# Tuning a minibinder against ribosomal RNA methyltransferase H

The target was ribosomal RNA large subunit methyltransferase H from *Lactobacillus gasseri*. Its site consisted of helices and adjoining loops, and the binder was a helical miniprotein of 81 residues.

Target sequence: MNIKIVCVGKLKEKYFKDGIAEYVKRMGRFAKVKIIQVPDEKAPEKLSPAEMEQVKEIEGKRILDKIKDKEYVYVTAIKGKERTSEDFAKELADLTTYGHSDITFVIGGSLGTSNAVNKRADDLISFGKFTMPHQLMRLVLVEQIYRAFMINSGSPYHK

Starting binder sequence: GEEEYFRRATQDPGSFPSFSAAAVAYLFLLLRALERGDFERAREVLRSYEALTPAGEDRLDKGPFGRVARQALAEAERRAQ

The target offered a hydrophobic surface formed by Y15, F16, Y23, F130, L136, L139 and V140, alongside charged residues such as R26, E143 and R147. Binder helix 1 lay against F130, helix 2 covered L136 and V140, and helix 4 ran past Y23 and Y15.

Each candidate was compared with the template, meaning the best design up to that point. All structures and all gains, losses and neutral effects were computed, not measured.

## 1. F28→Y

The change was F28→Y, and the binder's predicted hold on the target was neither tighter nor looser. Both rings rested on target L136 from helix 2, so the added hydroxyl apparently contributed little. Elsewhere, binder E2 lost its hydrogen bond to the backbone of target T131. The starting design remained the template.

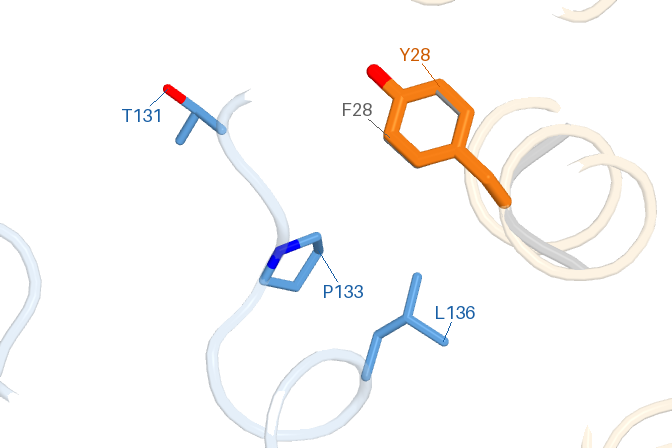
F28→Y is shown with the old side chain in gray, the new one in orange, and target T131, P133 and L136 in blue. In every panel, a dashed line is a polar contact in that particular model; the text goes by what most predictions agree on, which may be fewer bonds.

## 2. E57→T and F65→Y

This candidate modeled E57→T with F65→Y, which appeared to leave binding unaffected. On helix 4, threonine gave up the contact of binder E57 with target Y157. The ring at 65 kept target L139 and E143 while trading Y23 for V140. Binder S18 and F19 reached target residues 84 to 86 without evident net benefit, and neither replacement was kept.

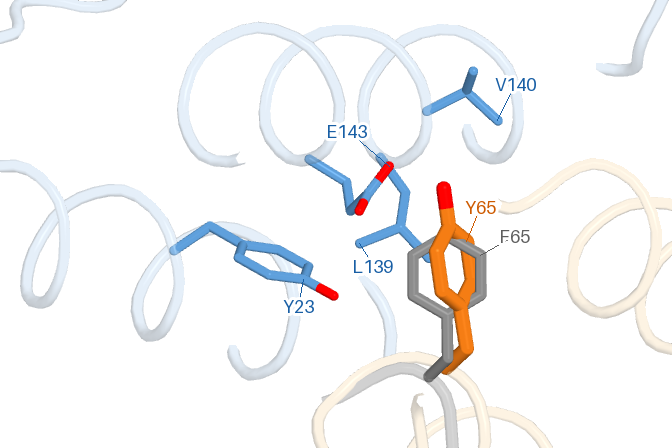
F65→Y is shown with target Y23, L139, V140 and E143.

## 3. D58→W

Once D58→W was made, the predicted interaction stayed about as strong as the template's. The aspartate on helix 4 had only grazed target Y157, whereas tryptophan lay against E143 and R147. The binder shifted, reaching target E82 and R83 while its own E2 left target F130. Gains and losses may have canceled, and the template stood.

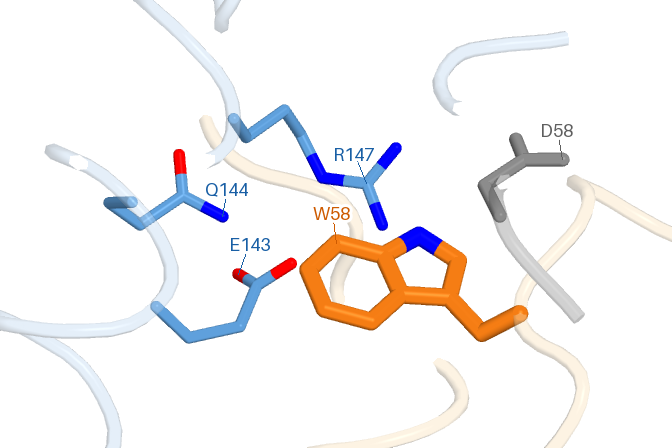
D58→W is shown near target E143, Q144 and R147, with the old binder laid onto the new pose.

## 4. E2→Y and K62→H

In predicted binding, the variant with E2→Y and K62→H was essentially unchanged. Tyrosine on helix 1 kept contact with target F130, added K129, and hydrogen-bonded to the backbone of K129 instead of T131, plausibly an even exchange. Neither residue at binder position 62 engaged the target consistently. Both replacements were set aside.

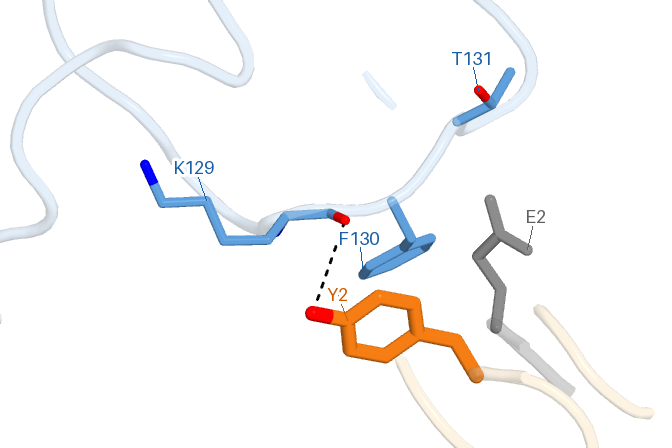
E2→Y is shown with target K129, F130 and T131.

## 5. P64→V

With P64→V as the change, the predicted hold became slightly tighter. Proline had touched target G19, E22, Y23 and R26, while valine retained just G19 and Y23. Elsewhere, binder V24 reached target M132, and binder L60 reached target Y157. Valine restores the backbone NH that proline lacks and may have let helix 4 settle more comfortably. This candidate became the template.

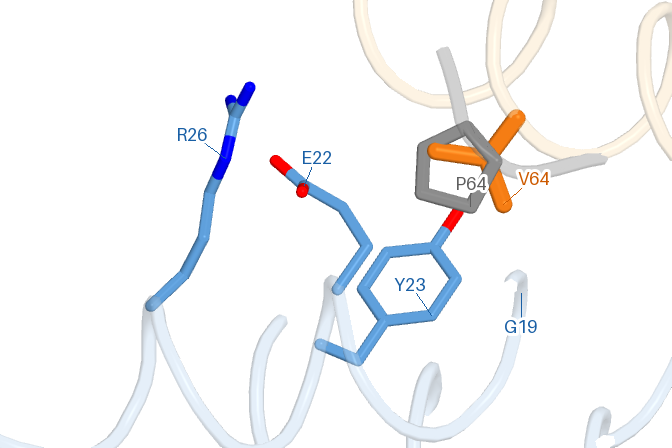
P64→V is shown with target G19, E22, Y23 and R26.

## 6. V24→T, G56→P and D61→T

Modeled together, V24→T, G56→P and D61→T appeared to enhance binding greatly. Binder D61, on helix 4, had formed hydrogen bonds to target Y23 and Y157 and a salt bridge with R147, but sat close to the negative E143. Neutral threonine hydrogen-bonded to both E143 and R147, and binder S20 regained its bonds to that pair.

Binder T24 added target L136 to the M132 and V140 contacts of valine. Proline at 56 brushed target P156 and Y157, where glycine had no stable contact. Relief of charge repulsion was a plausible explanation, although no replacement was tested alone. All three were carried forward.

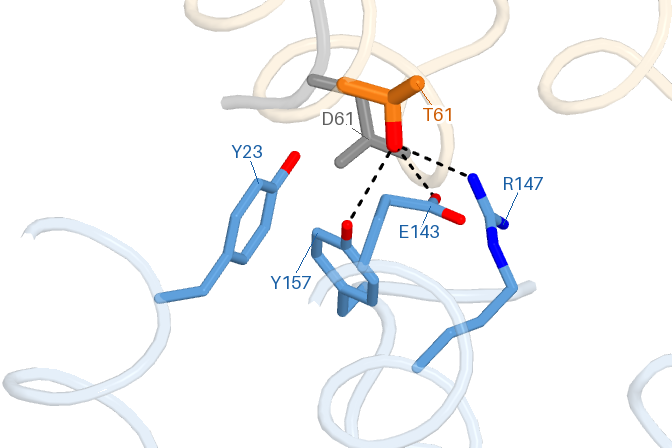
D61→T is shown with target Y23, E143, R147 and Y157.

## 7. E2→Y and T61→I

After E2→Y and T61→I were made, the computed interaction was preserved. Isoleucine still lay against target E143 but could not form threonine's hydrogen bonds to E143 and R147. Binder Y2 again engaged target K129 and F130. Unless the tyrosine masked a loss, those bonds at 61 mattered less than the absence of negative charge. The template was retained.

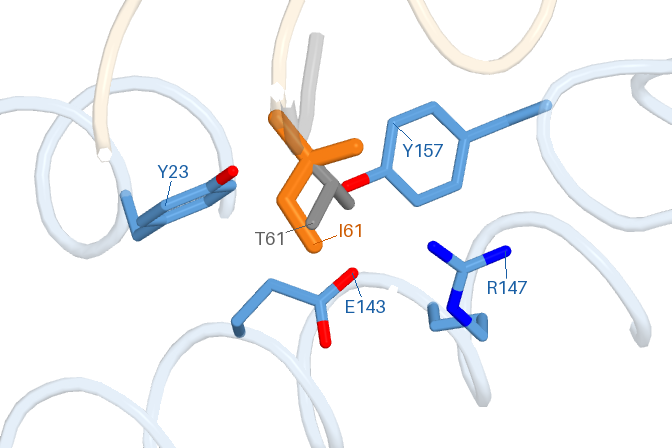
T61→I is shown with target Y23, E143, R147 and Y157.

## 8. F65→Y

As for binding, the F65→Y variant was predicted to match the template. The ring stayed on target L139 and E143 but lost V140, and its hydroxyl found no hydrogen-bond partner on the target. As in candidate 2, either aromatic residue seemed adequate, and phenylalanine stayed.

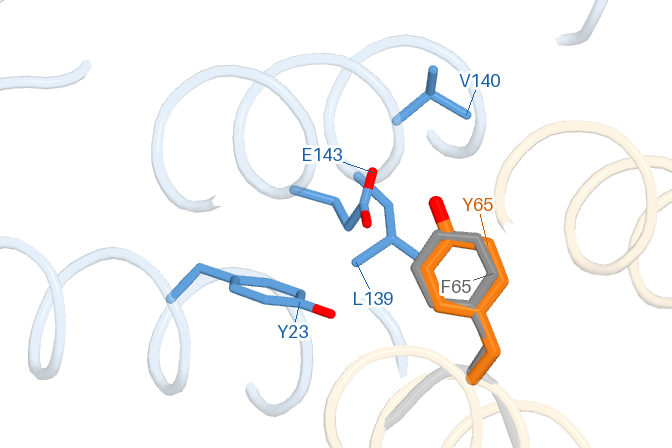
F65→Y is shown among target Y23, L139, V140 and E143.

## 9. L31→M, P56→Y and V64→M

The changes were L31→M, P56→Y and V64→M, and the predicted grip stayed about the same. Binder M31, on helix 2, extended beyond leucine's contact with target F16 to P133 and L136. Binder Y56 settled on target P156, while M64 kept target E22 and Y23 but lost G19. Flexibility may have let the longer methionines fit. None was adopted.

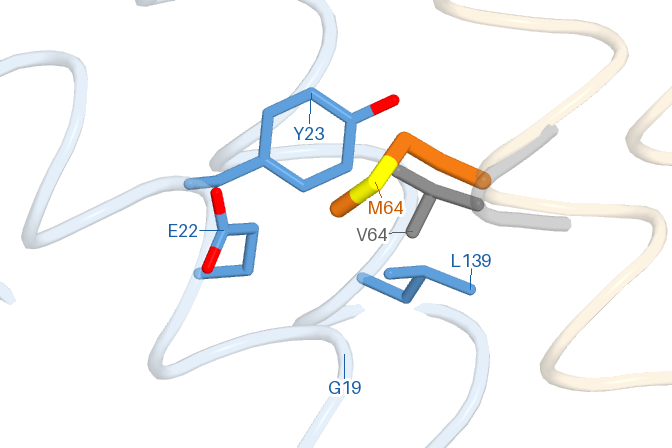
V64→M is shown with target G19, E22, Y23 and L139.

## 10. A72→F

Here the modeled replacement was A72→F, and it appeared to impair binding severely. Alanine on helix 4 had sat against target Y15. Phenylalanine instead met F16 and L136, and the binder shifted, separating its E2 from target F130 and T131 and its T24 from target M132. The ring probably needed more room than the original pose allowed. Alanine was retained.

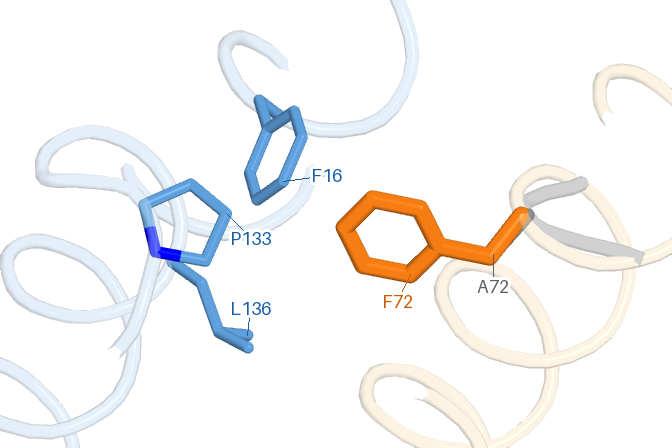
A72→F is shown near target F16, P133 and L136, with the old binder laid onto the new pose.

## 11. G1→L and Y5→F

With G1→L and Y5→F in place, the predicted interaction held at the template's level. The terminal leucine leaned on target F130, which glycine had scarcely reached, but binder E2 lost target F130 and T131. Binder F5 kept tyrosine's contact with F130, suggesting that the hydroxyl was dispensable. The template did not change.

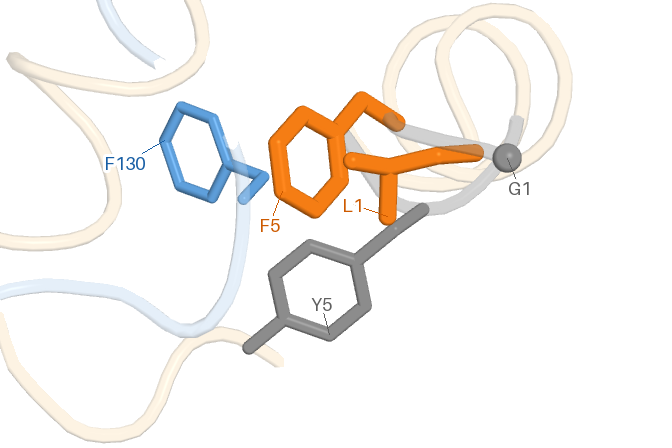
Y5→F and G1→L are shown beside target F130, with the old binder laid onto the new pose.

## 12. V64→K

In predicted binding, the V64→K variant was greatly impaired. Valine had fitted against target G19, E22 and Y23, but with lysine the binder could not be placed reliably, leaving no new contacts to interpret. One possible cause was the cost of burying a charge in a close-packed spot. Valine stayed.

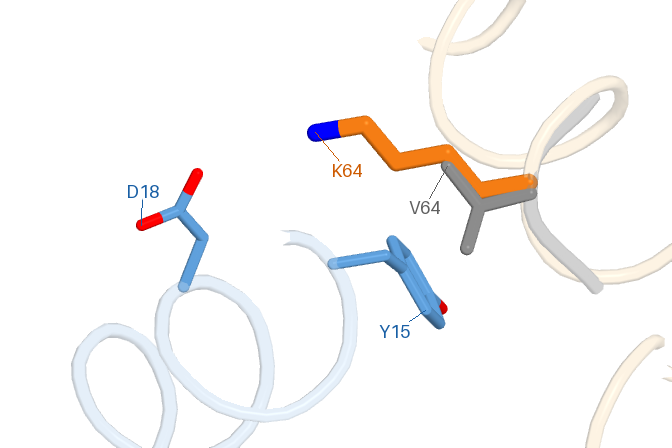
V64→K is shown near target Y15 and D18, with the old binder laid onto the new pose.

## 13. T24→W, L27→T and Q71→L

The replacements T24→W, L27→T and Q71→L made the computed hold neither firmer nor weaker. Binder W24 kept target M132 and V140, lost L136, reached F127 and Q144, and hydrogen-bonded to E143. Binder positions 27 and 71 kept their respective partners, target L136 and Y15. The contacts did not explain why tryptophan's wider reach brought no gain, and none of these replacements was kept.

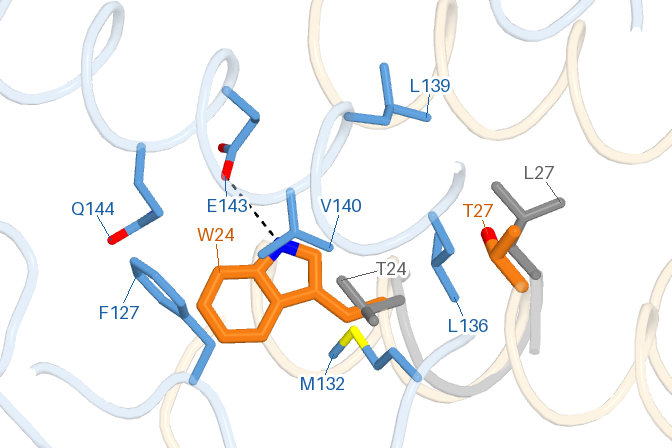
T24→W and L27→T are shown with target F127, M132, L136, L139, V140, E143 and Q144.

## 14. P56→I and A72→Y

This model combined P56→I with A72→Y, and the pair appeared to weaken binding. Isoleucine lost proline's faint contacts with target P156 and Y157. Tyrosine kept alanine's contact with target Y15 and added F16, while binder E2 detached from target F130 and T131. Candidate 10 made crowding at 72 the likelier cause, though position 56 could have contributed. Both replacements were discarded.

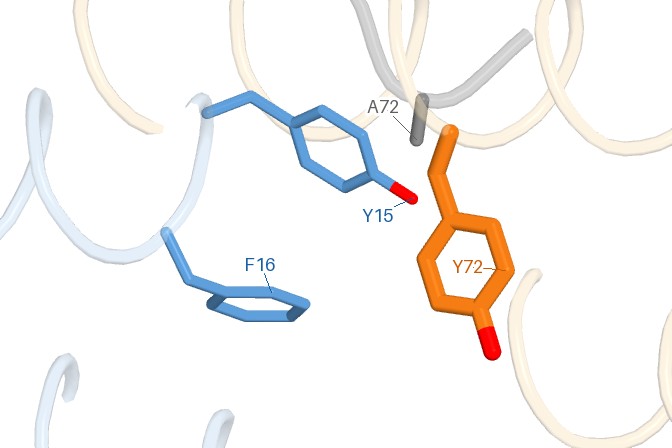
A72→Y is shown with target Y15 and F16.

## 15. T61→F and V64→Y

Once T61→F and V64→Y were introduced, the predicted interaction was undermined. Binder F61 touched target E143 and Y157 without threonine's hydrogen bonds. Binder Y64 kept target Y23, left G19 and E22, reached Y157 and hydrogen-bonded to R26. Binder S20 also lost its bond to target E143. Since isoleucine at 61 and methionine at 64 had been tolerated, aromatic bulk at either or both positions was a reasonable suspect. The template stood.

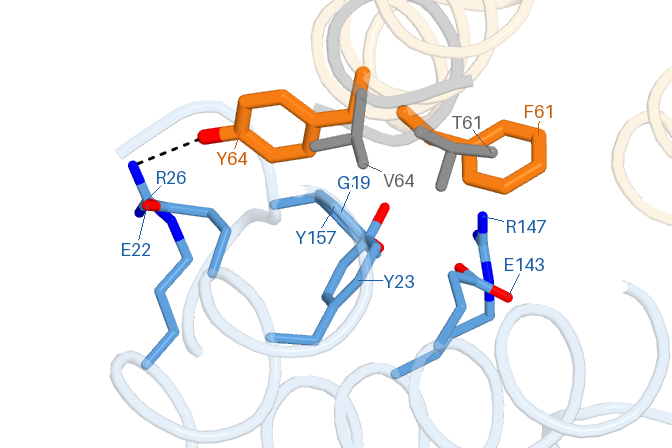
V64→Y and T61→F are shown with target G19, E22, Y23, R26, E143, R147 and Y157.

## 16. Y5→L and G63→D

In computed binding, the variant with Y5→L and G63→D was slightly improved. Leucine took tyrosine's place against target F130, and neither residue at 63, on helix 4, made a lasting target contact. Binder F28 gained target F130 and binder L31 gained target L136, but both contacts had also arisen in neutral and poorer candidates, leaving the improvement unexplained. Both replacements were kept.

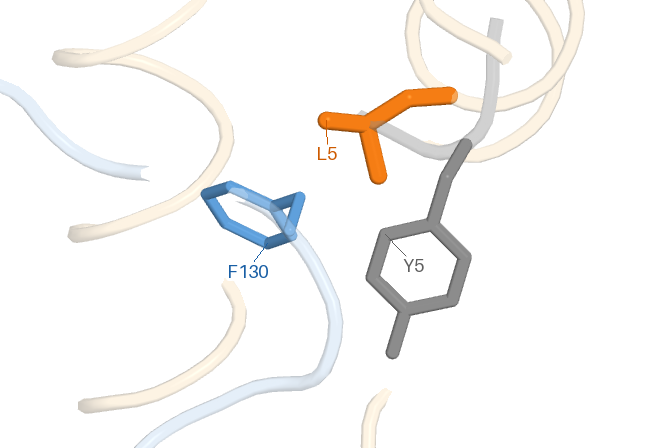
Y5→L is shown beside target F130.

## The resulting design and the target's preferences

Candidate 16 was the best overall, carrying Y5→L, V24→T, G56→P, D61→T, G63→D and P64→V. Its interface was modeled with confidence, and its predicted binding was far better than that of the start.

Final binder sequence: GEEELFRRATQDPGSFPSFSAAATAYLFLLLRALERGDFERAREVLRSYEALTPAPEDRLTKDVFGRVARQALAEAERRAQ

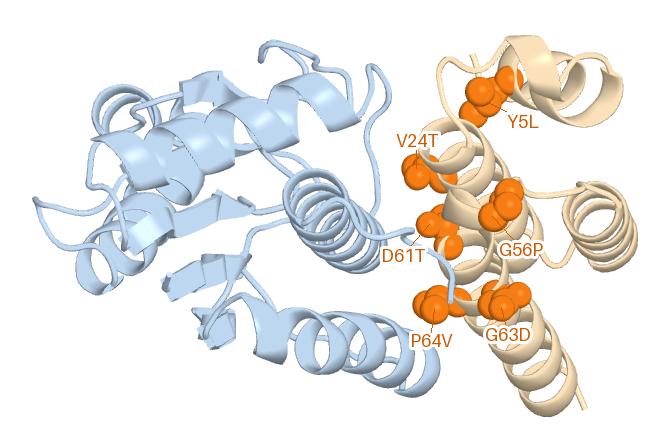
The final complex is shown with the target in pale blue, the binder in pale orange, and side chains differing from the start as orange spheres.

The predictions favored a largely hydrophobic binder face. Binder L5, L27, F28 and L31 together covered target F16, F130, P133 and L136, while binder F65 and V68 covered target Y15, F16, L139 and V140. Binder position 24, facing target M132 and V140, accommodated threonine or tryptophan, and positions 28 and 65 accepted phenylalanine or tyrosine.

At target E143 and R147, the favored design placed the small, neutral binder residues S20 and T61, although isoleucine also served at 61. Its salt bridges joined binder D58 to target R147 and binder R79 to target E13.

Helix 4 appeared the most demanding. The predictions favored valine at binder position 64, against target G19 and Y23, and alanine at 72, against target Y15. They disfavored lysine at 64 and phenylalanine at 72. Less directly, through combined replacements, they also argued against tyrosine at 72, paired aromatic rings at 61 and 64, and a negative charge at 61 beside target E143.